Mutating a minibinder against alkylmercury lyase

The target was alkylmercury lyase from Actinomycetes: MKLRILTVPDCPNLAPLKENLAAALLGRTDVTVTAEVVSTVDQATRTGMRGSPTLLVDGVDPFANPGQPPSVSCRLYRDEHGNPSGAPTSSQLRAALAPTGDTTSPATDLQRWRARTSPTDPVDRAVHQAILHAFAGTGQPPSPERLQRIAAANNTTADPILRRLHDLDAVRLDPAGAIRVAYPFSATPTRHQVRLATGRTVSAMCAIDALGVPAMLGMDATITSRDPVTDEPVTITIHNGQYSWEPETAVVFAGAAAGAGPSVDFCCHHLNAFTGPASAHRWMSRHPGVPGELLDTATAERLGRHLFGALLQQH

The starting minibinder was: SNEEFERLEAEMQRLEAALDEDPSGAEELLEAVERMREVNPPQFEIFAFILHHLLGPAVFEALRRRR

The predicted pose of the binder on its target:
Amino acid sequence: MKLRILTVPDCPNLAPLKENLAAALLGRTDVTVTAEVVSTVDQATRTGMRGSPTLLVDGVDPFANPGQPPSVSCRLYRDEHGNPSGAPTSSQLRAALAPTGDTTSPATDLQRWRARTSPTDPVDRAVHQAILHAFAGTGQPPSPERLQRIAAANNTTADPILRRLHDLDAVRLDPAGAIRVAYPFSATPTRHQVRLATGRTVSAMCAIDALGVPAMLGMDATITSRDPVTDEPVTITIHNGQYSWEPETAVVFAGAAAGAGPSVDFCCHHLNAFTGPASAHRWMSRHPGVPGELLDTATAERLGRHLFGALLQQH
Amino acid sequence: SNEEFERLEAEMQRLEAALDEDPSGAEELLEAVERMREVNPPQFEIFAFILHHLLGPAVFEALRRRR
């Protein structure tokens, strides 16, 4: 395992990062660590520095937010409780550095999925954001004509971009090339309906996706989901960024990812909200081949915000 | 009202579809989106971002300044 630390000159958070990393690596002999100073935006682009400090694990930034651009600015990390910091905690680093087969959690798997599904090409990112805005505005993907105009404005055509987004698992195309999914959104009705402050209703692919929509769009919403065991509603109201759950006993099952495949095949059918732990445990006993864990409401909210909250930011 | 929202949305779709043939329609499209600010402010925000992707930053900045 090869670690690269990227910093600006005299970064005050290098020492805290090194301390936390040393604690996380205690007893490890399979890790090499290098450090590199990055001074320009061109260097940040080539190295993948997304603010200072950045840690690359075998060339991948395990803490990258979706759509986070390369930069030479100070980087904000958040601990397991949402508190800001200049570096990841030793616990976060230990989780990110764990061998893939030895330590898996649903939150870590989803964060890795978000990192690998984020387009890096500016034109691909612009088209991806345009798709997401169209879903938010109408409940449906954009017309082919709109996509063609956006691609033509960037001196290209839409089809290769859509294919790349599909291969990234940022969108799902049907065999005819029509957009059926652009995470968090579905073109077809799902169990997870999100009524936006606009009055529009959109369909989310899973419970965690639904929880991320209000933060992604920066607006109030009402999520209506259903417990798959009892068929009772789970209603979540978002007002000024504050989540209220009915029933308050609700929990979310988050399945663990086992491999590299479309998230629709692995995650979305299993990430559901339940009215309480008893219902969730009944579901889990009926699905013993589906590994995962129950999240409390606060954890599910933070995960949804983390996965989607920055997706439509422009830089 | 919901009827005014739907009528504005239909007008905006028509104006968007005609942009290649009549570039002056961009001003009319901007005006239609601006009326959405009064009818449905959150939806105006979404349409403003859609216009950013279609018409470029100058039009988007004009809409933001009118907030």
């Amino acid at each position: 395992m090869k670690l690269r630390i990227l910093t600006v000159p005299d970064c005050p958070n290098l020492a805290p990062l090194k301390e936390n990393l040393a604690a996380a690596l205690l007893g490890r002999t399979d890790v090499t660590v290098t450090a590199e100073v990055v001074s320009t935006v061109d260097q940040a682009t080539r190295t993948g520095m997304r603010g200072s400090p950045t840690l690359l694990v075998d060339g991948v930034d395990p803490f990258a937010n979706p759509g986070q651009p390369p930069s030479v600015s100070c980087r904000l990390y958040r601990d397991e409780h949402g508190n800001p910091s200049g570096a990841p905690t030793s616990s976060q680093l230990r989780a990110a550095l764990a061998p893939t087969g030895d330590t898996t959690s649903p939150a870590t798997d989803l964060q890795r999925w978000r990192a690998r599904t984020s387009p890096t090409d500016p034109v691909d990112r612009a088209v991806h954001q345009a798709i997401l805005h169209a879903f938010a505005g109408t409940g449906q993907p954009p017309s082919p004509e709109r996509l063609q105009r956006i691609a033509a404005a960037n001196n290209t055509t839409a089809d290769p971009i859509l294919r790349r987004l599909h291969d990234l698992d940022a969108v799902r195309l049907d065999p005819a090339g029509a957009i059926r999914v652009a995470y968090p959104f579905s073109a077809t009705p799902t169990r997870h309906q999100v009524r936006l402050a606009t009055g529009r209703t959109v369909s989310a692919m899973c419970a965690i996706d639904a929880l991320g929509v209000p933060a992604m769009l920066g607006m109030d919403a009402t999520i209506t989901s259903r417990d798959p065991v009892t068929d009772e509603p789970v209603t979540i109201t978002i007002h000024n960024g504050q989540y209220s759950w009915e029933p308050e006993t609700a929990v979310v099952f988050a399945g663990a990812a086992a491999g590299a495949g479309p998230s629709v095949d692995f995650c979305c059918h299993h990430l559901n909200a339940f009215t309480g732990p008893a219902s969730a445990h009944r579901w889990m006993s009926r699905h013993p081949g589906v590994p995962g864990e129950l999240l409390d409401t606060a954890t599910a909210e933070r995960l949804g915000r983390h996965l989607f909250g920055a997706l439509l930011q422009q830089h | 009202s919901n009827e005014e929202f739907e009528r504005l949305e239909a007008e905006m779709q028509r104006l968007e579809a005609a942009l290649d043939e009549d570039p002056s329609g961009a001003e009319e499209l901007l005006e239609a989106v601006e009326r959405m600010r009064e009818v449905n402010p959150p939806q105006f925000e979404i349409f403003a971002f859609i216009l950013h992707h279609l018409l470029g930053p100058a039009v988007f900045e004009a809409l933001r300044r009118r907030r």

All structures and binding changes described here were predicted by computation, not observed in an experiment.

In trial 1, the E9M+Q43M mutant was predicted to bind far less avidly than the starting design. Binder Glu9, in helix 1, had formed a salt bridge with target Arg200. Binder Gln43, in helix 3, had hydrogen bonded to the backbone of target Gly137 and rested against Thr198. Methionine can replace neither polar interaction, which may explain why no reliable bound structure emerged. The starting sequence remained the working design.

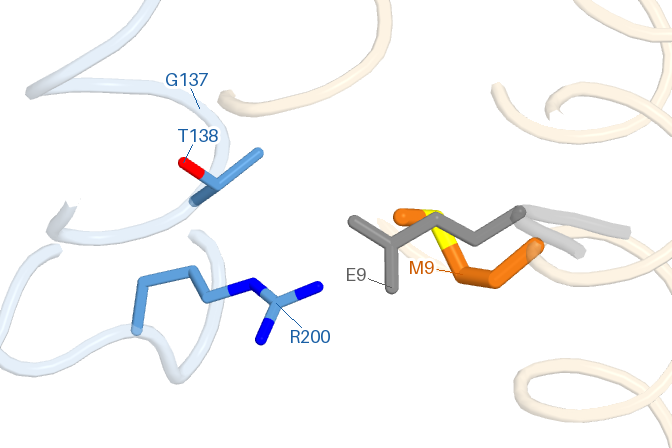
E9M overlaid on the earlier pose near target Gly137, Thr138 and Arg200, with the old side chain gray, the new one orange and target residues blue. Dashes in these pictures mark polar contacts in a single prediction; the text goes by what most predictions agree on, which may be fewer bonds.

For trial 2, F5Y+E9A, the computed verdict was greatly weakened binding. Binder Phe5 and Glu9 had both met target Arg200 from helix 1, one through packing and the other through charge. Alanine removed the charge and tyrosine added a hydroxyl to the ring. The lost salt bridge was a plausible cause, but the two effects were not separated, and neither mutation was kept.

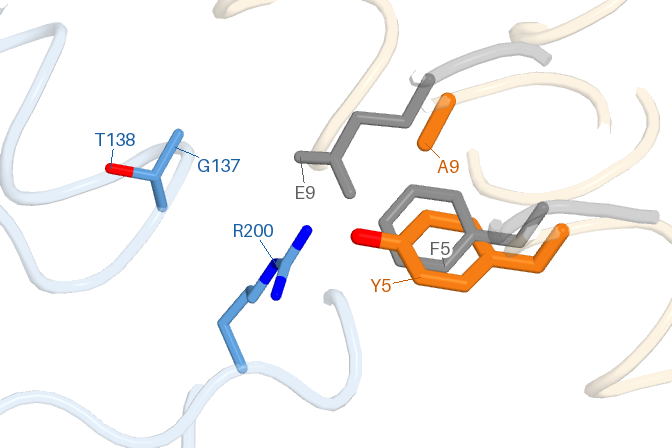
F5Y+E9A overlaid on the earlier pose, with target Gly137, Thr138 and Arg200.

What E16M+I46Y did to predicted binding in trial 3 was weaken it sharply. Binder Glu16, in helix 1, had paired with target Arg146 and made a backbone hydrogen bond with Arg149. Binder Ile46, in helix 3, had nestled against target Ala136, Gly137 and Met219. The mutant could not be placed with any certainty and was dropped. Either the missing acid or a bulky ring in a snug spot could have been responsible.

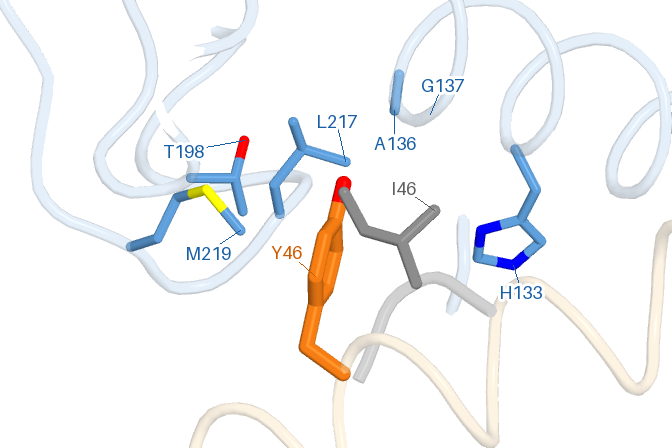
I46Y among target His133, Ala136, Gly137, Thr198, Leu217 and Met219.

In trial 4, E9M+H52K seemed to diminish modelled affinity greatly and was discarded. Binder His52, in helix 3, had only grazed target Gln314, whereas replacing Glu9 again removed the partner of target Arg200. No dependable complex was obtained. Each variant lacking Glu9 had fared badly, which suggested that the acid mattered, although each also carried a second mutation.

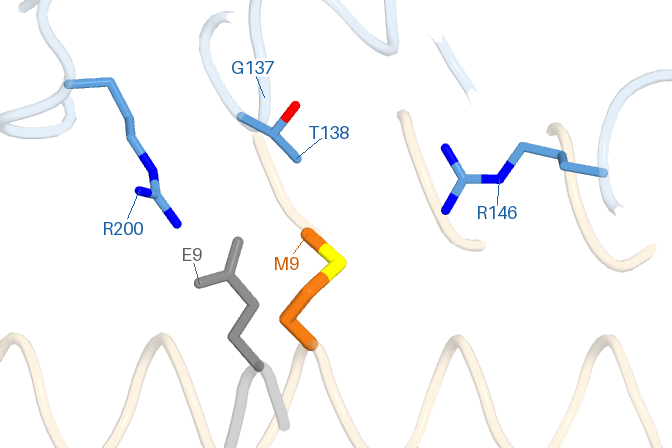
E9M overlaid on the earlier pose, with target Gly137, Thr138, Arg146 and Arg200.

All told, the H52E variant of trial 5 was expected to bind more weakly, so the working design stayed as it was. The mutation put a negative charge where binder His52 had brushed target Gln314, and the binding mode became uncertain. So marginal a contact did not explain the decline.

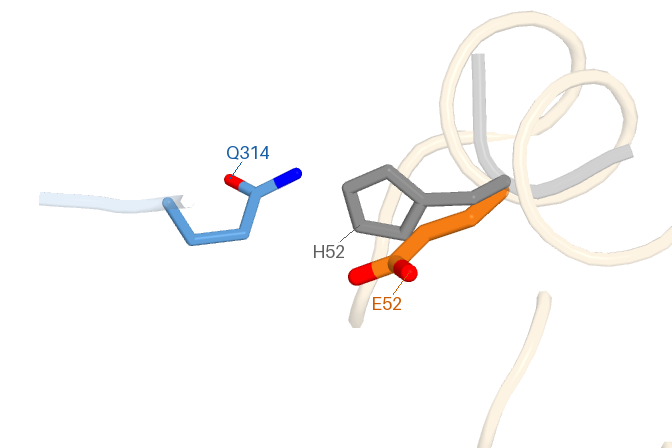
H52E beside target Gln314.

Judged against the working design, the L19F variant of trial 6 had a firmer predicted hold on the target. Binder Leu19, in a loop, had made no lasting contact, but Phe19 lay against target Arg149. An aromatic face suits arginine's flat, charged end, which probably helped. Nearby, binder Asp20 moved its salt bridge from target Arg149 to Arg146 and gained a backbone hydrogen bond with Arg149, which binder Pro23 now touched too. Binder Phe5 lost contact with target Arg200, as did binder Pro42 with target Ala197. L19F was carried forward.

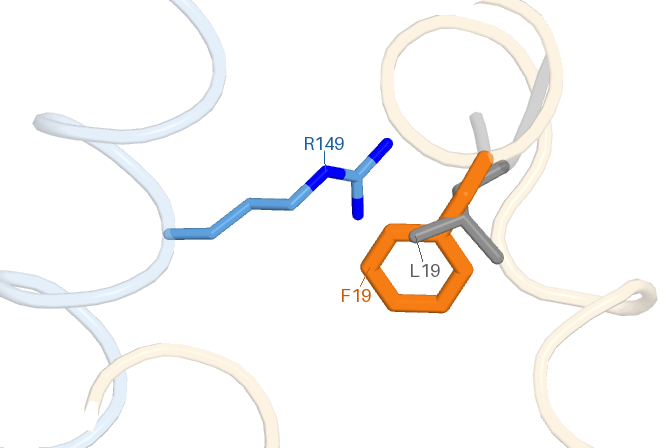
L19F beside target Arg149, with the old binder overlaid on the new pose.

In trial 7, the F47Y+H52E mutant was predicted to bind far more avidly and became the working design. Binder Phe47, in helix 3, had leaned on target Thr138, while Tyr47 only skimmed Gly137 and Arg200. Binder position 52 had no persistent contact before or after, so the contacts did not account for the gain. It was tempting to credit the tyrosine, since H52E alone had fared worse, but that test lacked Phe19 and F47Y was never tried alone.

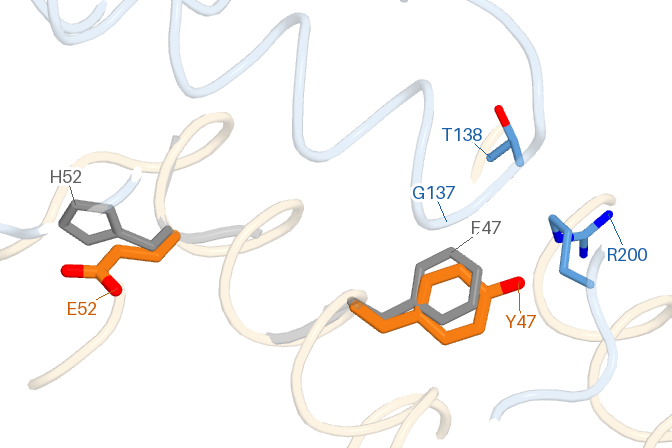
F47Y+H52E with target Gly137, Thr138 and Arg200.

For trial 8, I50R, the prediction was much weaker binding than the working design. Binder Ile50, in helix 3, had sat against target His133 and Ala134. Arginine brought a long, charged side chain into that close packing, near target Arg146, so crowding or repulsion was plausible. The variant had no well-defined bound position and was not kept.

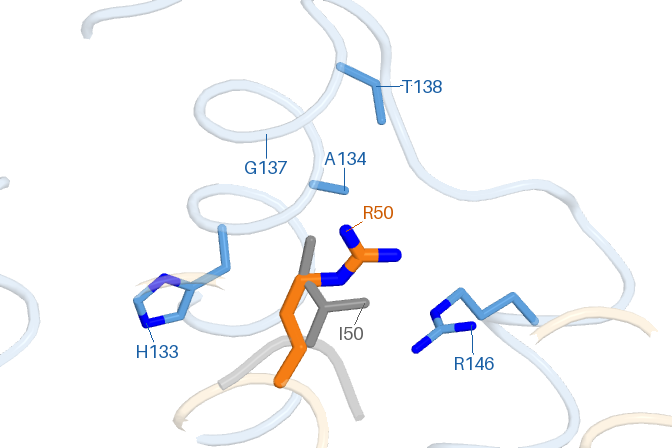
I50R with target His133, Ala134, Gly137, Thr138 and Arg146.

What E16W did in trial 9 was cut computed binding severely, and it was set aside. Binder Glu16 had both lain along target Arg146 and formed a salt bridge with it. Tryptophan offered surface but no charge, and gave no trustworthy complex. Together with the earlier variant containing E16M, this suggested that the position needed an acid more than hydrophobic bulk.

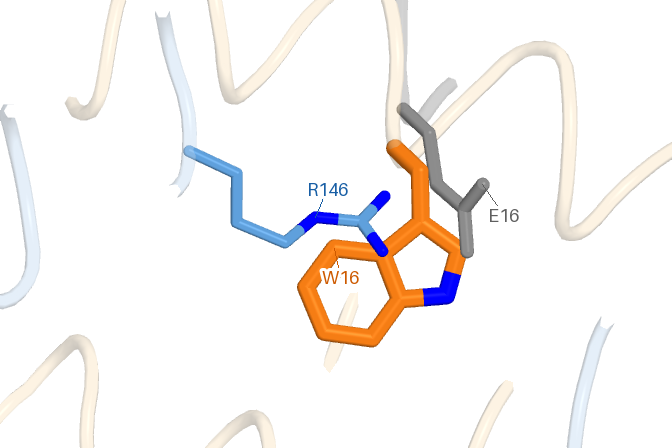
E16W beside target Arg146.

In trial 10, V39E appeared to lower predicted affinity steeply and was dropped. Binder Val39, in helix 2, had no consistent contact with the target, so the interface did not explain why the mutant lacked a clear binding mode. A charge in place of valine may have disturbed the binder's own packing.

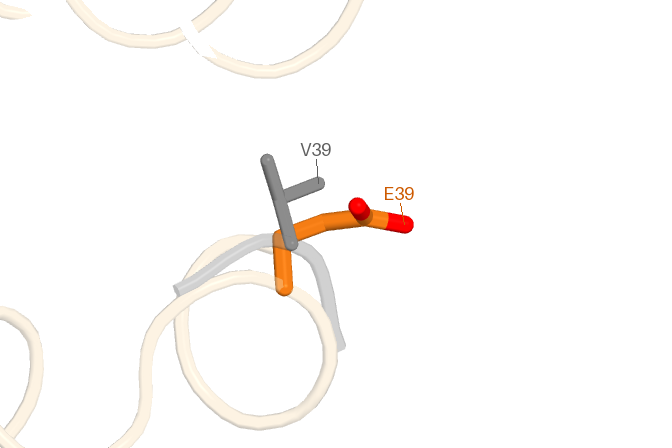
V39E, with no target residue close enough to be drawn.

Overall, the Q43N variant of trial 11 was modelled as binding far more weakly. Binder Gln43 had hydrogen bonded to both the backbone of target Gly137 and to Thr198, against which it also rested. Asparagine keeps the amide but is one methylene shorter, and no convincing complex was found. Reach probably mattered here as well as polarity, and Gln43 stayed.

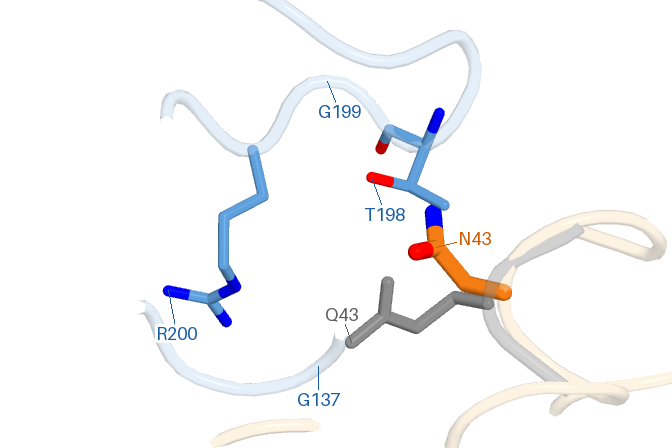
Q43N overlaid on the earlier pose, with target Gly137, Thr198, Gly199 and Arg200.

Compared with the working design, the F19L+I46L variant of trial 12 had a far looser predicted hold. It removed the binder ring lying on target Arg149 and changed the branching of the side chain that met target Ala136 and Met219. Leucine had already been the poorer choice at position 19, so the cost of I46L itself remained unknown. The bound arrangement was unresolved, and both mutations were rejected.

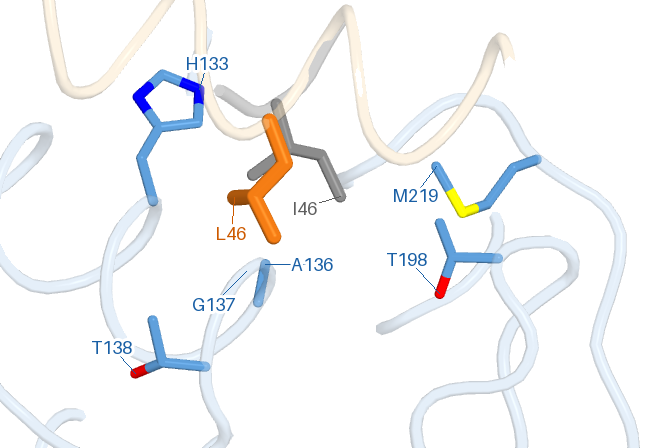
I46L overlaid on the earlier pose, with target His133, Ala136, Gly137, Thr138, Thr198 and Met219.

In trial 13, the L54R mutant was expected to bind far less avidly and was not retained. Binder Leu54, in helix 3, had been tucked against target Arg146 and Arg149. Leucine can lie along arginine's aliphatic stem, whereas another arginine would probably be repelled, although there was no reliable structure to show this.

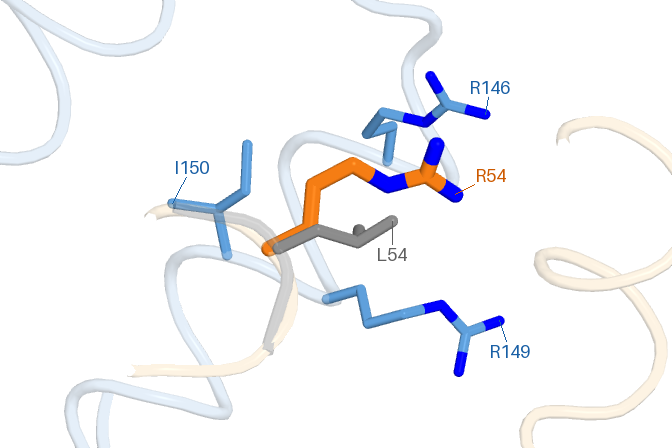
L54R overlaid on the earlier pose, with target Arg146, Arg149 and Ile150.

For trial 14, N40T+Y47N, the computed call was greatly weakened binding, leaving the working design unchanged. Binder Asn40, in the loop before helix 3, had hydrogen bonded to the backbone of target Thr198, and binder Tyr47 had lightly touched target Gly137 and Arg200. The mutant's placement was uncertain. Threonine may have been too short for that bond, or losing the ring at position 47 may have unsettled the binder.

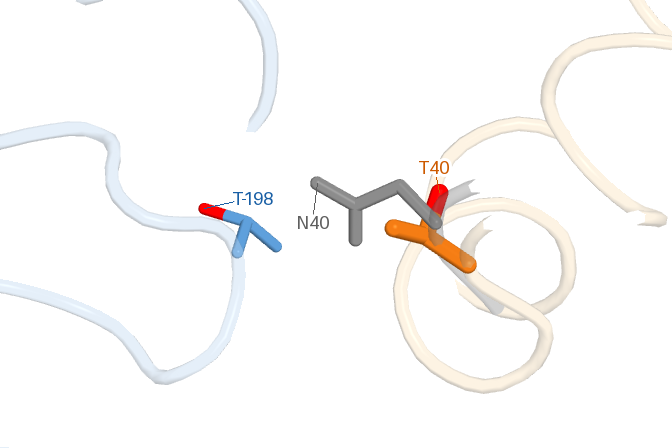
N40T overlaid on the earlier pose, beside target Thr198.

What M12Y+F49Y did to predicted binding in trial 15 was strengthen it greatly, and both were kept. In helix 1, binder Met12 had made no stable contact, while Tyr12 just reached target Arg146. In helix 3, binder Tyr49 lay against target His133, as Phe49 had. Binder Phe19 gained a backbone hydrogen bond with target Arg149, while binder Asp20 lost its bonds to Arg146 and Arg149, and binder Leu54 lost contact with Arg146. These shifts did not clearly explain so large a gain, and neither tyrosine could be credited alone.

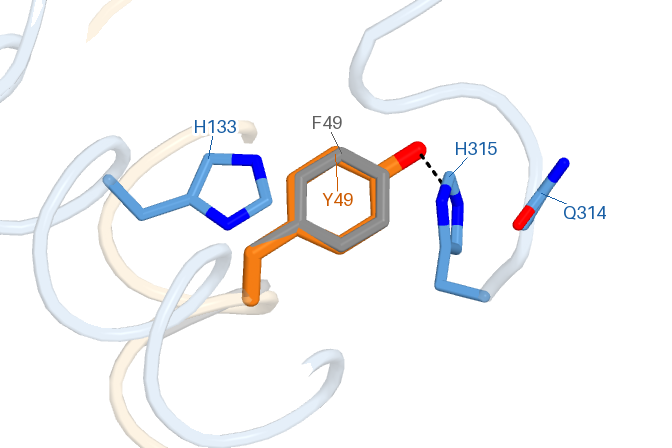
F49Y with target His133, Gln314 and His315.

The best design overall carried M12Y+L19F+F47Y+F49Y+H52E and was predicted to bind far better than the start, with a well-defined interface: SNEEFERLEAEYQRLEAAFDEDPSGAEELLEAVERMREVNPPQFEIYAYILEHLLGPAVFEALRRRR

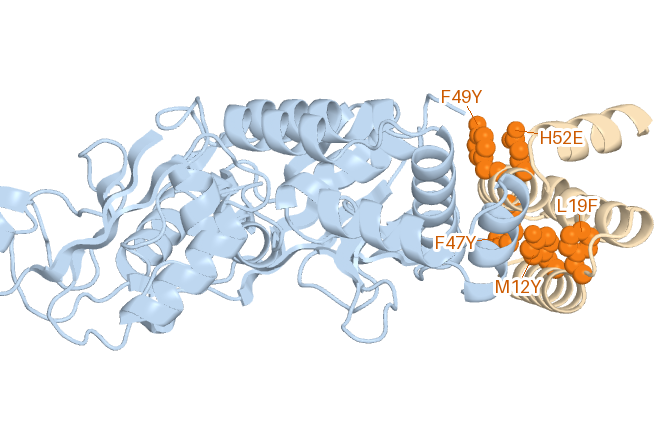
The whole final complex, with the target pale blue, the binder pale orange and side chains that differ from the start as orange spheres.

For this target, the predictions favored acids facing its arginines: binder Glu9 with target Arg200, Glu16 with Arg146 and, in the final model, Glu21 with Arg149. They also favored an aromatic ring at binder position 19 against Arg149. Along helix 3, binder Ile46 covered target Ala136, Gly137 and Met219, binder Tyr49, Ile50 and His53 gathered around target His133, and binder Leu54 met Arg149. The amides of binder Asn40 and Gln43 reached the target backbone at Thr198 and Gly137, respectively. Tyrosines at binder positions 12, 47 and 49 were favored, but only as parts of double mutations. The predictions argued against removing the acids at binder positions 9 and 16, putting arginine at 50 or 54, shortening Gln43 or placing an acid at 39, and gave no support for replacing Asn40 or Ile46.